# A minibinder at the surface of the sulfhydryl light chain

The target is the eukaryotic sulfhydryl light chain.

Target sequence: MSQMSEDQLSEIQETFNIFDQKGDGKIAASQLGDVLRALGQNPTEHEVKKCGYSSNPDARVSFEVFIPILQTISKNRDQATLEDYIEGLKMFDKDQNGFISSAELRHILTSLGDRMTDDDCDQLFQGQEDAQGNVNYEEFIKMVMNC

Starting binder: MPRRRGLIDLDELSPEERAAAELFAYFVQAALRRRGRRLRRRAERRGVDPREIRRVVRRAPRELDLIVELERLIARA

Predicted starting complex, target first:
Amino acid sequence: MSQMSEDQLSEIQETFNIFDQKGDGKIAASQLGDVLRALGQNPTEHEVKKCGYSSNPDARVSFEVFIPILQTISKNRDQATLEDYIEGLKMFDKDQNGFISSAELRHILTSLGDRMTDDDCDQLFQGQEDAQGNVNYEEFIKMVMNC
Amino acid sequence: MPRRRGLIDLDELSPEERAAAELFAYFVQAALRRRGRRLRRRAERRGVDPREIRRVVRRAPRELDLIVELERLIARA
């Protein structure tokens, strides 16, 4: 099964069309990361920039051009694993005890990426904090993966 | 006396720390988008008008707002 099925293509088309704000059958190159993530990919900023549109974010990307990009990203084995997320967060675990304060995680989530609100973080952290306001980040990452 | 020093200054992160923090932020948001995608498919199966689904997806300011709105559409279908 090395090729996309008709059902897969239809789902991709439907999602792609959601981002087509102009109705011209295309998306802006600046939307590539968002569309890829809406399709369940987790590309890094470097992988998105490798698509060749960083100097022209307003370029119009057709569905036919988007499909090879998606196939390349989906077959790329550079996508992060559970271990990669855990290893990354260890840099912020000052006591090296498996915990990071929810305040620190909130600071990251509200400041980077597509930026979450404090209310979003309140909902996200419900049931994840211990009595000291600390989060077991390995358990948190596993919970997020199983959404 | 409140202690203001305890949070990492995100502007002073090393390249490795910044990459890790960004990866984490996108990971959380990707999970919420996956939830939204599942709800979109459920709404379609329940017969929700595709134009209503597109309107909600385009207008929701955040992924959690999108999830709430899709759940409302499914409940009415």

Every structure and every change in binding described here comes from prediction, not measurement.

## The N-terminal loop and helix 3

With phenylalanine in place of Leu10 and methionine in place of Leu64, the binder's predicted interface is plausibly more stable. In the N-terminal loop, Phe10 keeps leucine's contacts with target His107 and Ile108 and adds Ser111 and Leu112. On helix 3, Met64 reaches beyond target Asp120 to Gln123. Two hydrogen bonds disappear elsewhere, and this step cannot apportion the credit. Both mutations enter the incumbent, the best design so far.

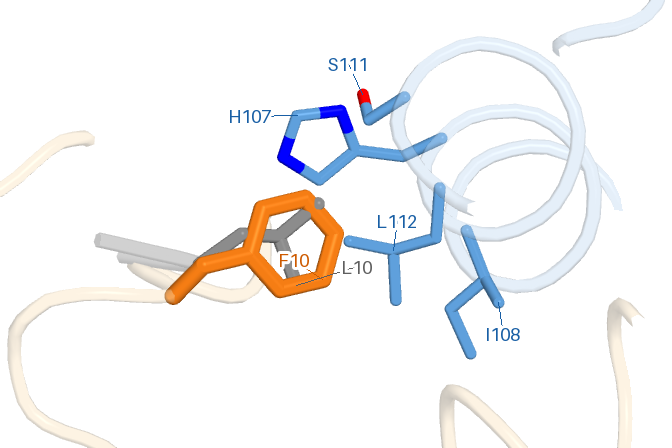
Phenylalanine (orange) in place of Leu10 (gray, overlaid from the old binder), with target His107, Ile108, Ser111 and Leu112 in blue. Here and below, any dashes link polar atoms that lie close in one sampled model; a bond that most other predictions lack is treated as absent in the text.

If you put proline in place of Met1, predicted binding stays about where it is. Neither residue makes a lasting contact from the tip of the chain, and the incumbent stands.

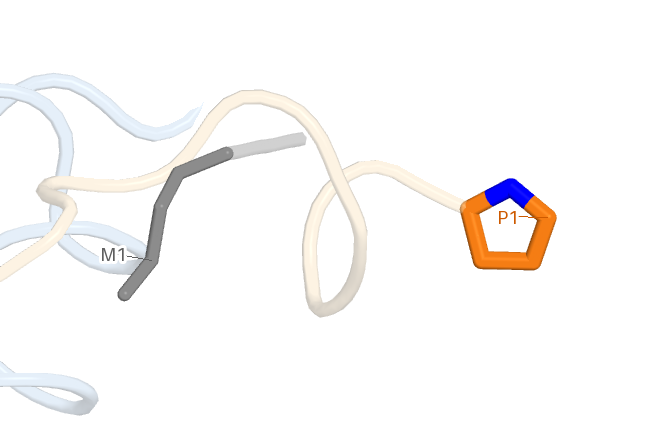
Proline in place of Met1, with no target residue near enough to draw.

## Helix 1 and its flanking segments

With tyrosine in place of Arg33 and threonine in place of Arg58, the target is expected to find the binder an essentially unchanged partner. On helix 1, Tyr33 gives up hydrogen bonds and a salt bridge to target Asp114, but also removes a positive charge beside target Arg37, so the effects may cancel. On helix 2, Thr58 trades target Ile18 and Gln21 for Phe19. Neither is kept.

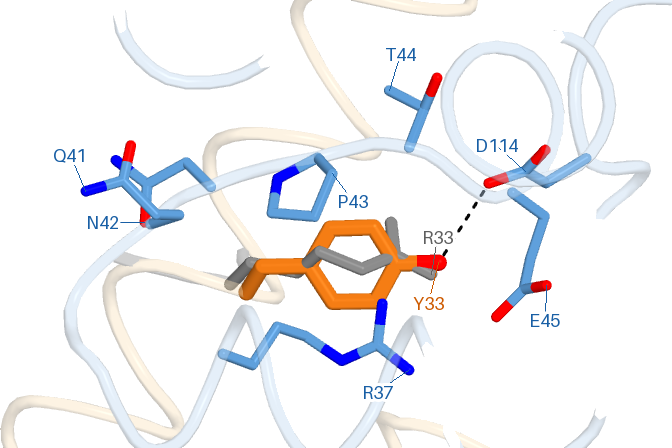
Tyrosine in place of Arg33, near target Arg37, Gln41, Asn42 and Asp114.

The model suggests that histidine in place of Phe10 leaves affinity lower than before. Histidine still meets target His107 and Leu112 but loses Ile108 and Ser111. My reading is that its polarity suits this largely hydrophobic patch poorly. Phe10 stays.

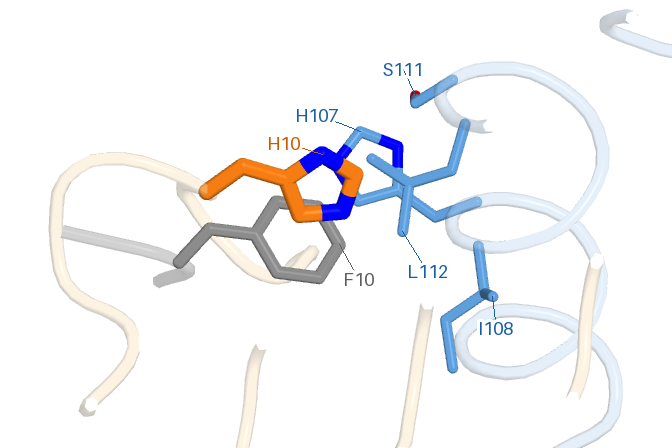
Histidine in place of Phe10, beside target His107, Ile108, Ser111 and Leu112.

Against the incumbent, a variant with lysine in place of Tyr26 and threonine in place of Phe27 ranks lower for predicted binding. Tyr26 rests on target Asn42 and hydrogen-bonds to Arg77, whereas lysine finds no regular partner. Phe27 lies among target Tyr85, Ile141, Val144 and Met145; the small threonine keeps only Tyr85, albeit with a hydrogen bond. Losing either ring from helix 1 could be responsible, and the incumbent retains both.

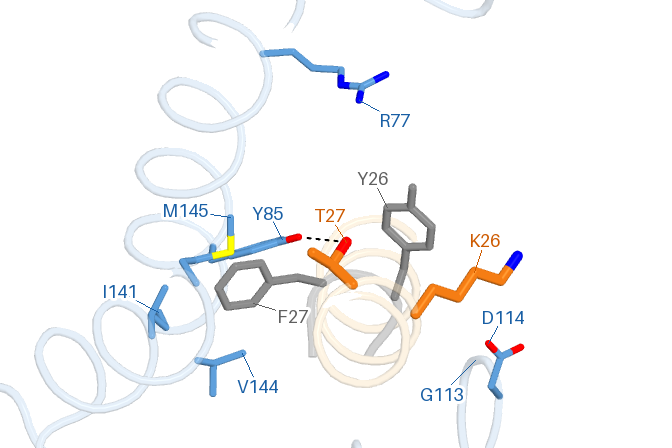
Lysine in place of Tyr26 and threonine in place of Phe27, with target Arg77, Tyr85, Ile141, Val144 and Met145.

For isoleucine in place of Arg18, the computed change in binding is negligible. This helix 1 arginine only grazes target Leu112, and isoleucine holds no contact, so there seems little to lose. The mutation is set aside.

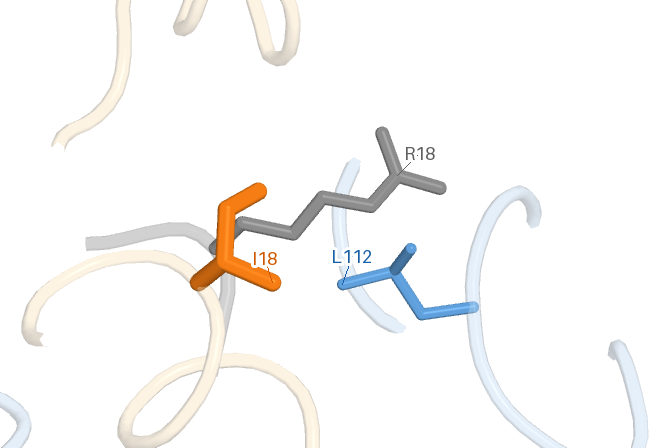
Isoleucine in place of Arg18, near target Leu112.

## Helix 3 and the patch around target Leu112

With alanine in place of Arg40 and proline in place of Met64, the modelled interface is plausibly less stable. Alanine removes a hydrogen bond from helix 1 to target Thr15. Proline merely brushes target Asp114, Arg115 and Asp120, where methionine lies against Asp120 and Gln123, and it may also disturb helix 3. The two effects cannot be separated, and neither mutation is kept.

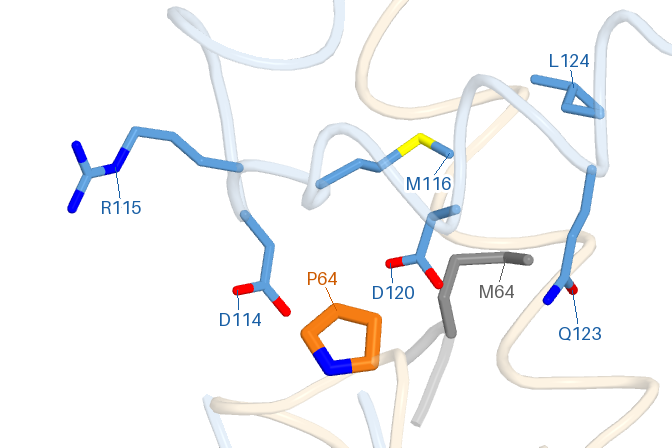
Proline in place of Met64, with target Asp114, Arg115, Asp120 and Gln123.

Put proline in place of Glu63, and predicted binding goes up. Neither residue holds a target contact here, so direct contacts do not explain it. Proline may favor the first turn of helix 3, or losing a negative charge may help near an acidic stretch of the target. Elsewhere, binder Tyr26 gains target Asp78, and binder Ala30 gains target Asn42. Pro63 joins the incumbent.

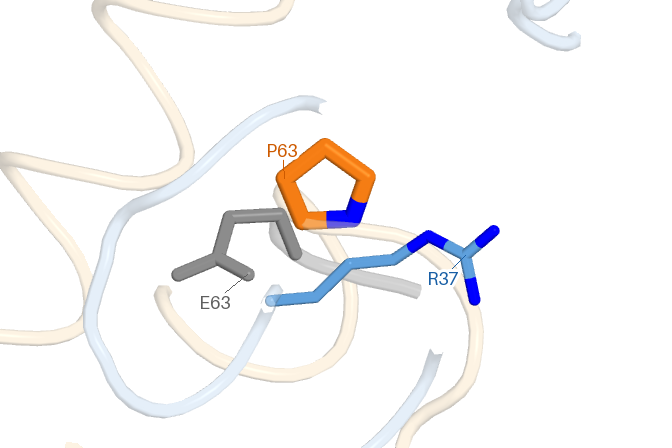
Proline in place of Glu63, shown with target Arg37.

With isoleucine in place of Ala25, the binder is predicted to be a looser partner. This helix 1 position now touches target Ile108 as well as Leu112, but binder Leu13, Ala21 and Leu23 each lose a contact. The branched side chain may wedge apart surfaces that alanine lets close. Ala25 stays.

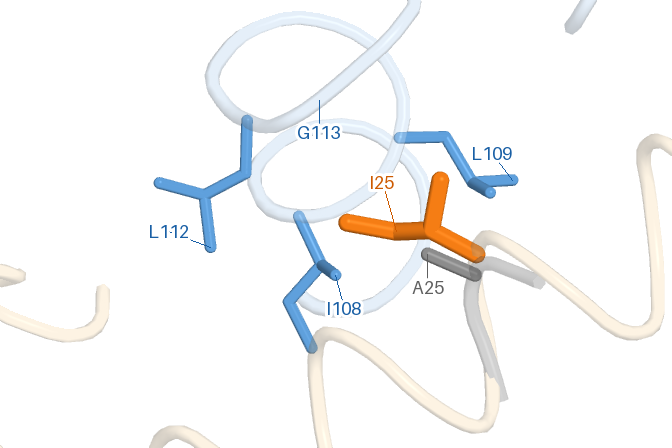
Isoleucine in place of Ala25, among target Ile108, Leu109, Leu112 and Gly113.

In the model, lysine in place of Met64 leaves affinity far lower. Lysine keeps target Asp120, without forming a salt bridge, and loses Gln123; binder Arg58 also leaves target Ile18. Despite the nearby acid, this site appears to want nonpolar packing, perhaps because a charge is costly to bury. The incumbent keeps methionine.

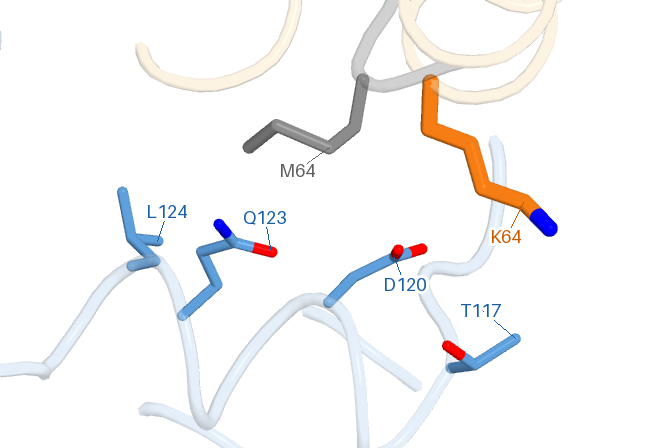
Lysine in place of Met64, with target Thr117, Asp120, Gln123 and Leu124.

Set against the incumbent, leucine in place of Phe10, a return to the starting residue, ranks about equally for predicted binding. Leucine loses target Ile108 and Ser111, while binder Gly6 regains a backbone hydrogen bond to target Lys94. Histidine loses the same two contacts and fares worse, so hydrophobic character probably matters more than reach. Phe10 remains.

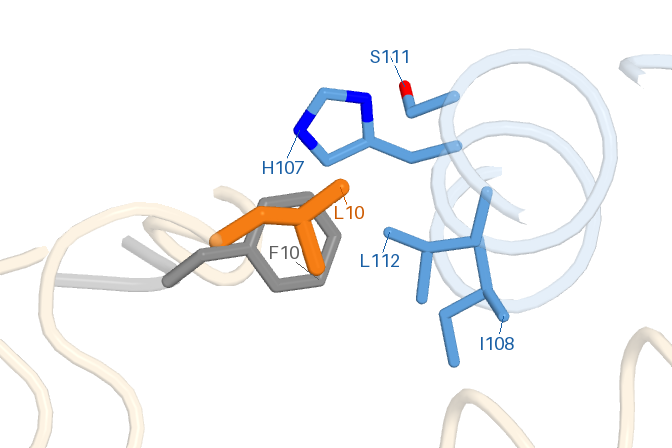
Leucine in place of Phe10, beside target His107, Ile108, Ser111 and Leu112.

## The turn into helix 3

For leucine in place of Arg62, the computed change in binding is a decrease. This loop arginine lies against target Thr117 and forms a salt bridge with Asp120. Leucine hardly reaches either and apparently offers nothing in return, so it is discarded.

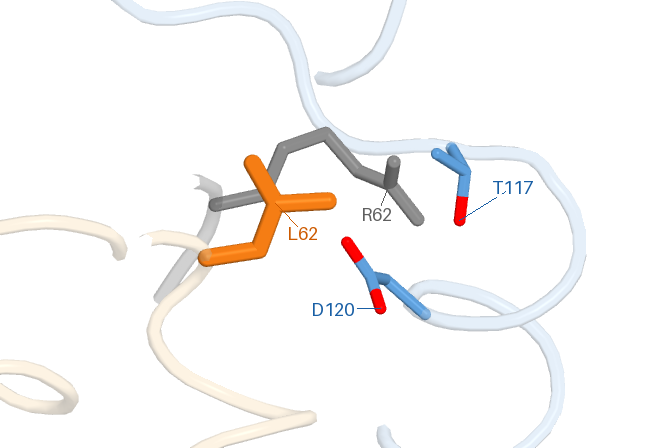
Leucine in place of Arg62, near target Thr117 and Asp120.

With glycine in place of Arg62, the predicted interface is plausibly more stable. Glycine also gives up target Thr117 and the salt bridge, so those losses alone cannot explain leucine's result. I suspect its backbone freedom lets the helices settle differently. Binder Gln29 gains hydrogen bonds to the backbone of target Leu109 and Leu112, and binder Phe24 reaches target Ile108, although binder Ala31 and Arg33 lose contacts. Gly62 is carried forward.

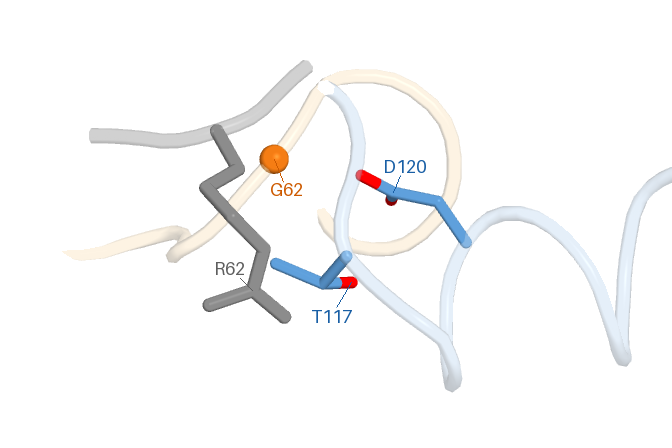
Glycine in place of Arg62, near target Thr117 and Asp120.

If you now put leucine in place of Met64, predicted binding goes down. In this incumbent, methionine extends to target Leu124 as well as Asp120 and Gln123. Leucine keeps the backbone hydrogen bond to Asp120 but misses Leu124, arguing for a longer, unbranched hydrophobic chain. Met64 stays, and the two reversions suggest it is the more useful mutation of the first step, at least in these later designs.

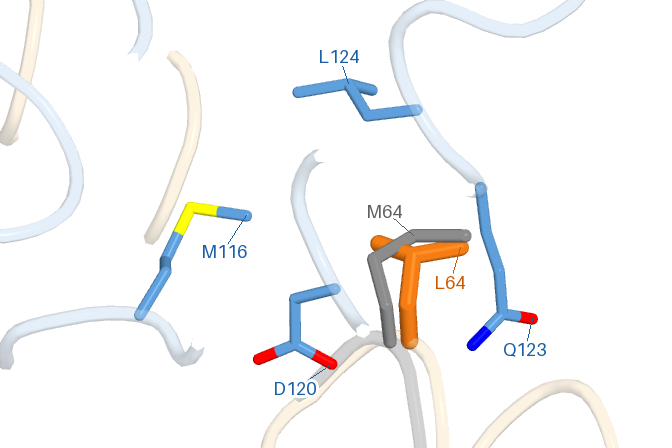
Leucine in place of Met64, with target Met116, Asp120, Gln123 and Leu124.

## The N-terminus and the length of helix 1

With isoleucine in place of Pro2, the target is expected to find much the same partner. Like position 1, this site engages the target with neither residue, and the incumbent is unchanged.

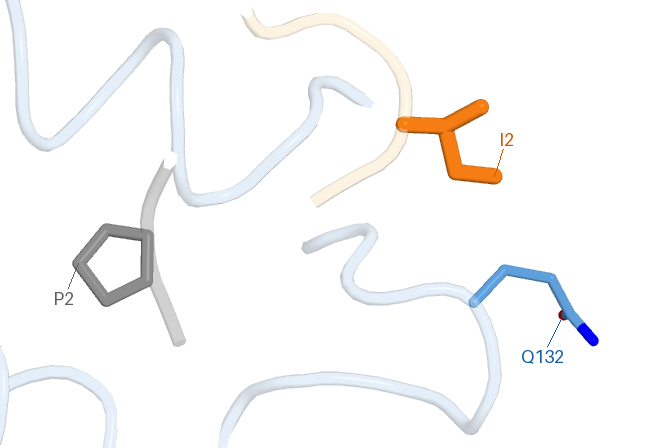
Isoleucine in place of Pro2, shown with target Gln132.

The model suggests that tryptophan in place of Glu16, together with tyrosine in place of Phe27, lowers affinity. Trp16 loses glutamate's contact with target Met91. Tyr27 keeps target Tyr85 but leaves Ile141, Val144 and Met145 for Ala80 and Asp84, perhaps because its hydroxyl is unwelcome in that hydrophobic pocket. Either mutation could be at fault, and both are dropped.

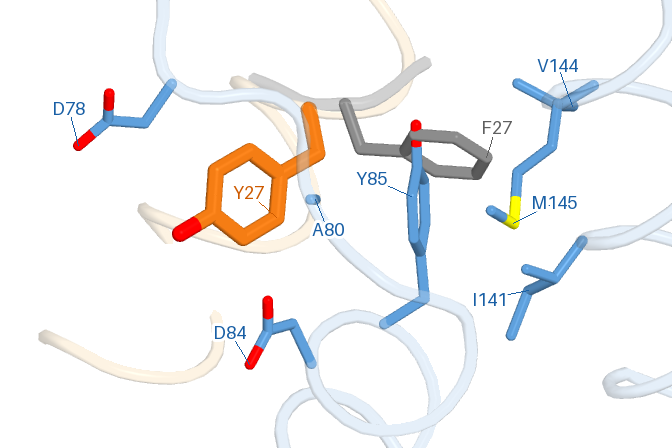
Tyrosine in place of Phe27, with target Ala80, Asp84, Tyr85, Ile141, Val144 and Met145.

Compared with the incumbent, a variant with aspartate in place of Glu16 and methionine in place of Arg41 ranks lower for predicted binding. Asp16 still touches target Met91, whereas Met41 loses the salt bridge to target Glu11 and only skims that residue. The lost charge pair is the likelier cause, though no variant isolates it. Neither mutation is adopted.

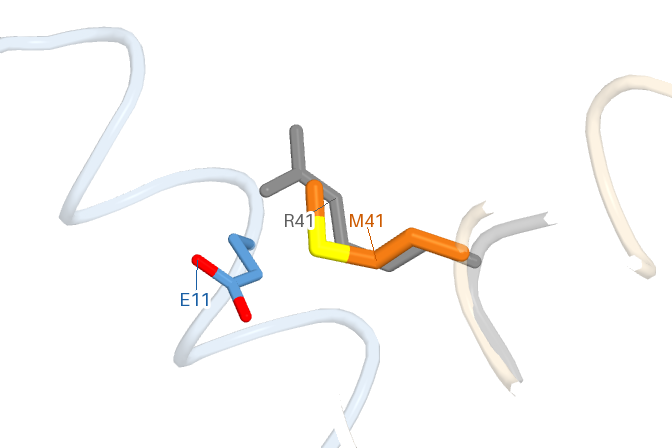
Methionine in place of Arg41, beside target Glu11.

## The whole interface

The best design carries Phe10, Gly62, Pro63 and Met64. It ranks far above the start for predicted binding, and its interface is modelled with confidence.

Final binder: MPRRRGLIDFDELSPEERAAAELFAYFVQAALRRRGRRLRRRAERRGVDPREIRRVVRRAPGPMDLIVELERLIARA

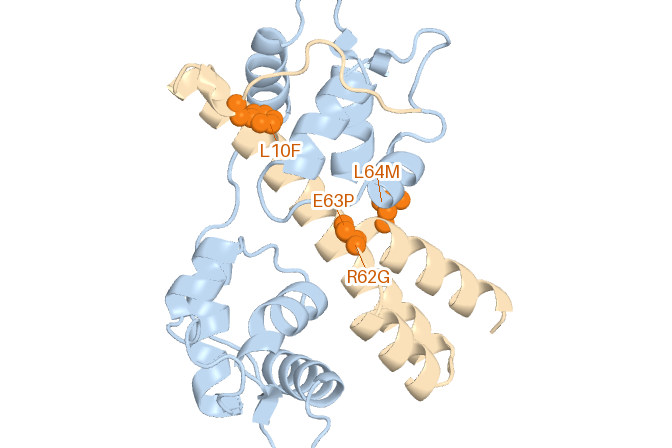
The final complex, with the target pale blue, the binder pale orange and the side chains that differ from the start as orange spheres.

The predictions favor a hydrophobic face on helix 1: Phe24 against target Leu89, Leu105, Leu109 and Phe140, Phe27 against target Tyr85, Ile141, Val144 and Met145, and a small residue at 25. Polar contacts accompany it, with binder Gln29 bonding to the target backbone and binder Arg41 pairing with target Glu11. The case for Phe24 and Gln29 rests on contacts alone, and that for Phe27 and Arg41 on paired mutations.

Beyond that helix, they favor phenylalanine or leucine at binder position 10, glycine and proline at 62 and 63, and methionine at 64 reaching toward target Leu124. Mutations at 1, 2 and 18 make little predicted difference. The models argue against histidine at 10, branched bulk at 25, leucine at 62 or 64, probably polar groups at 27, and above all lysine at 64.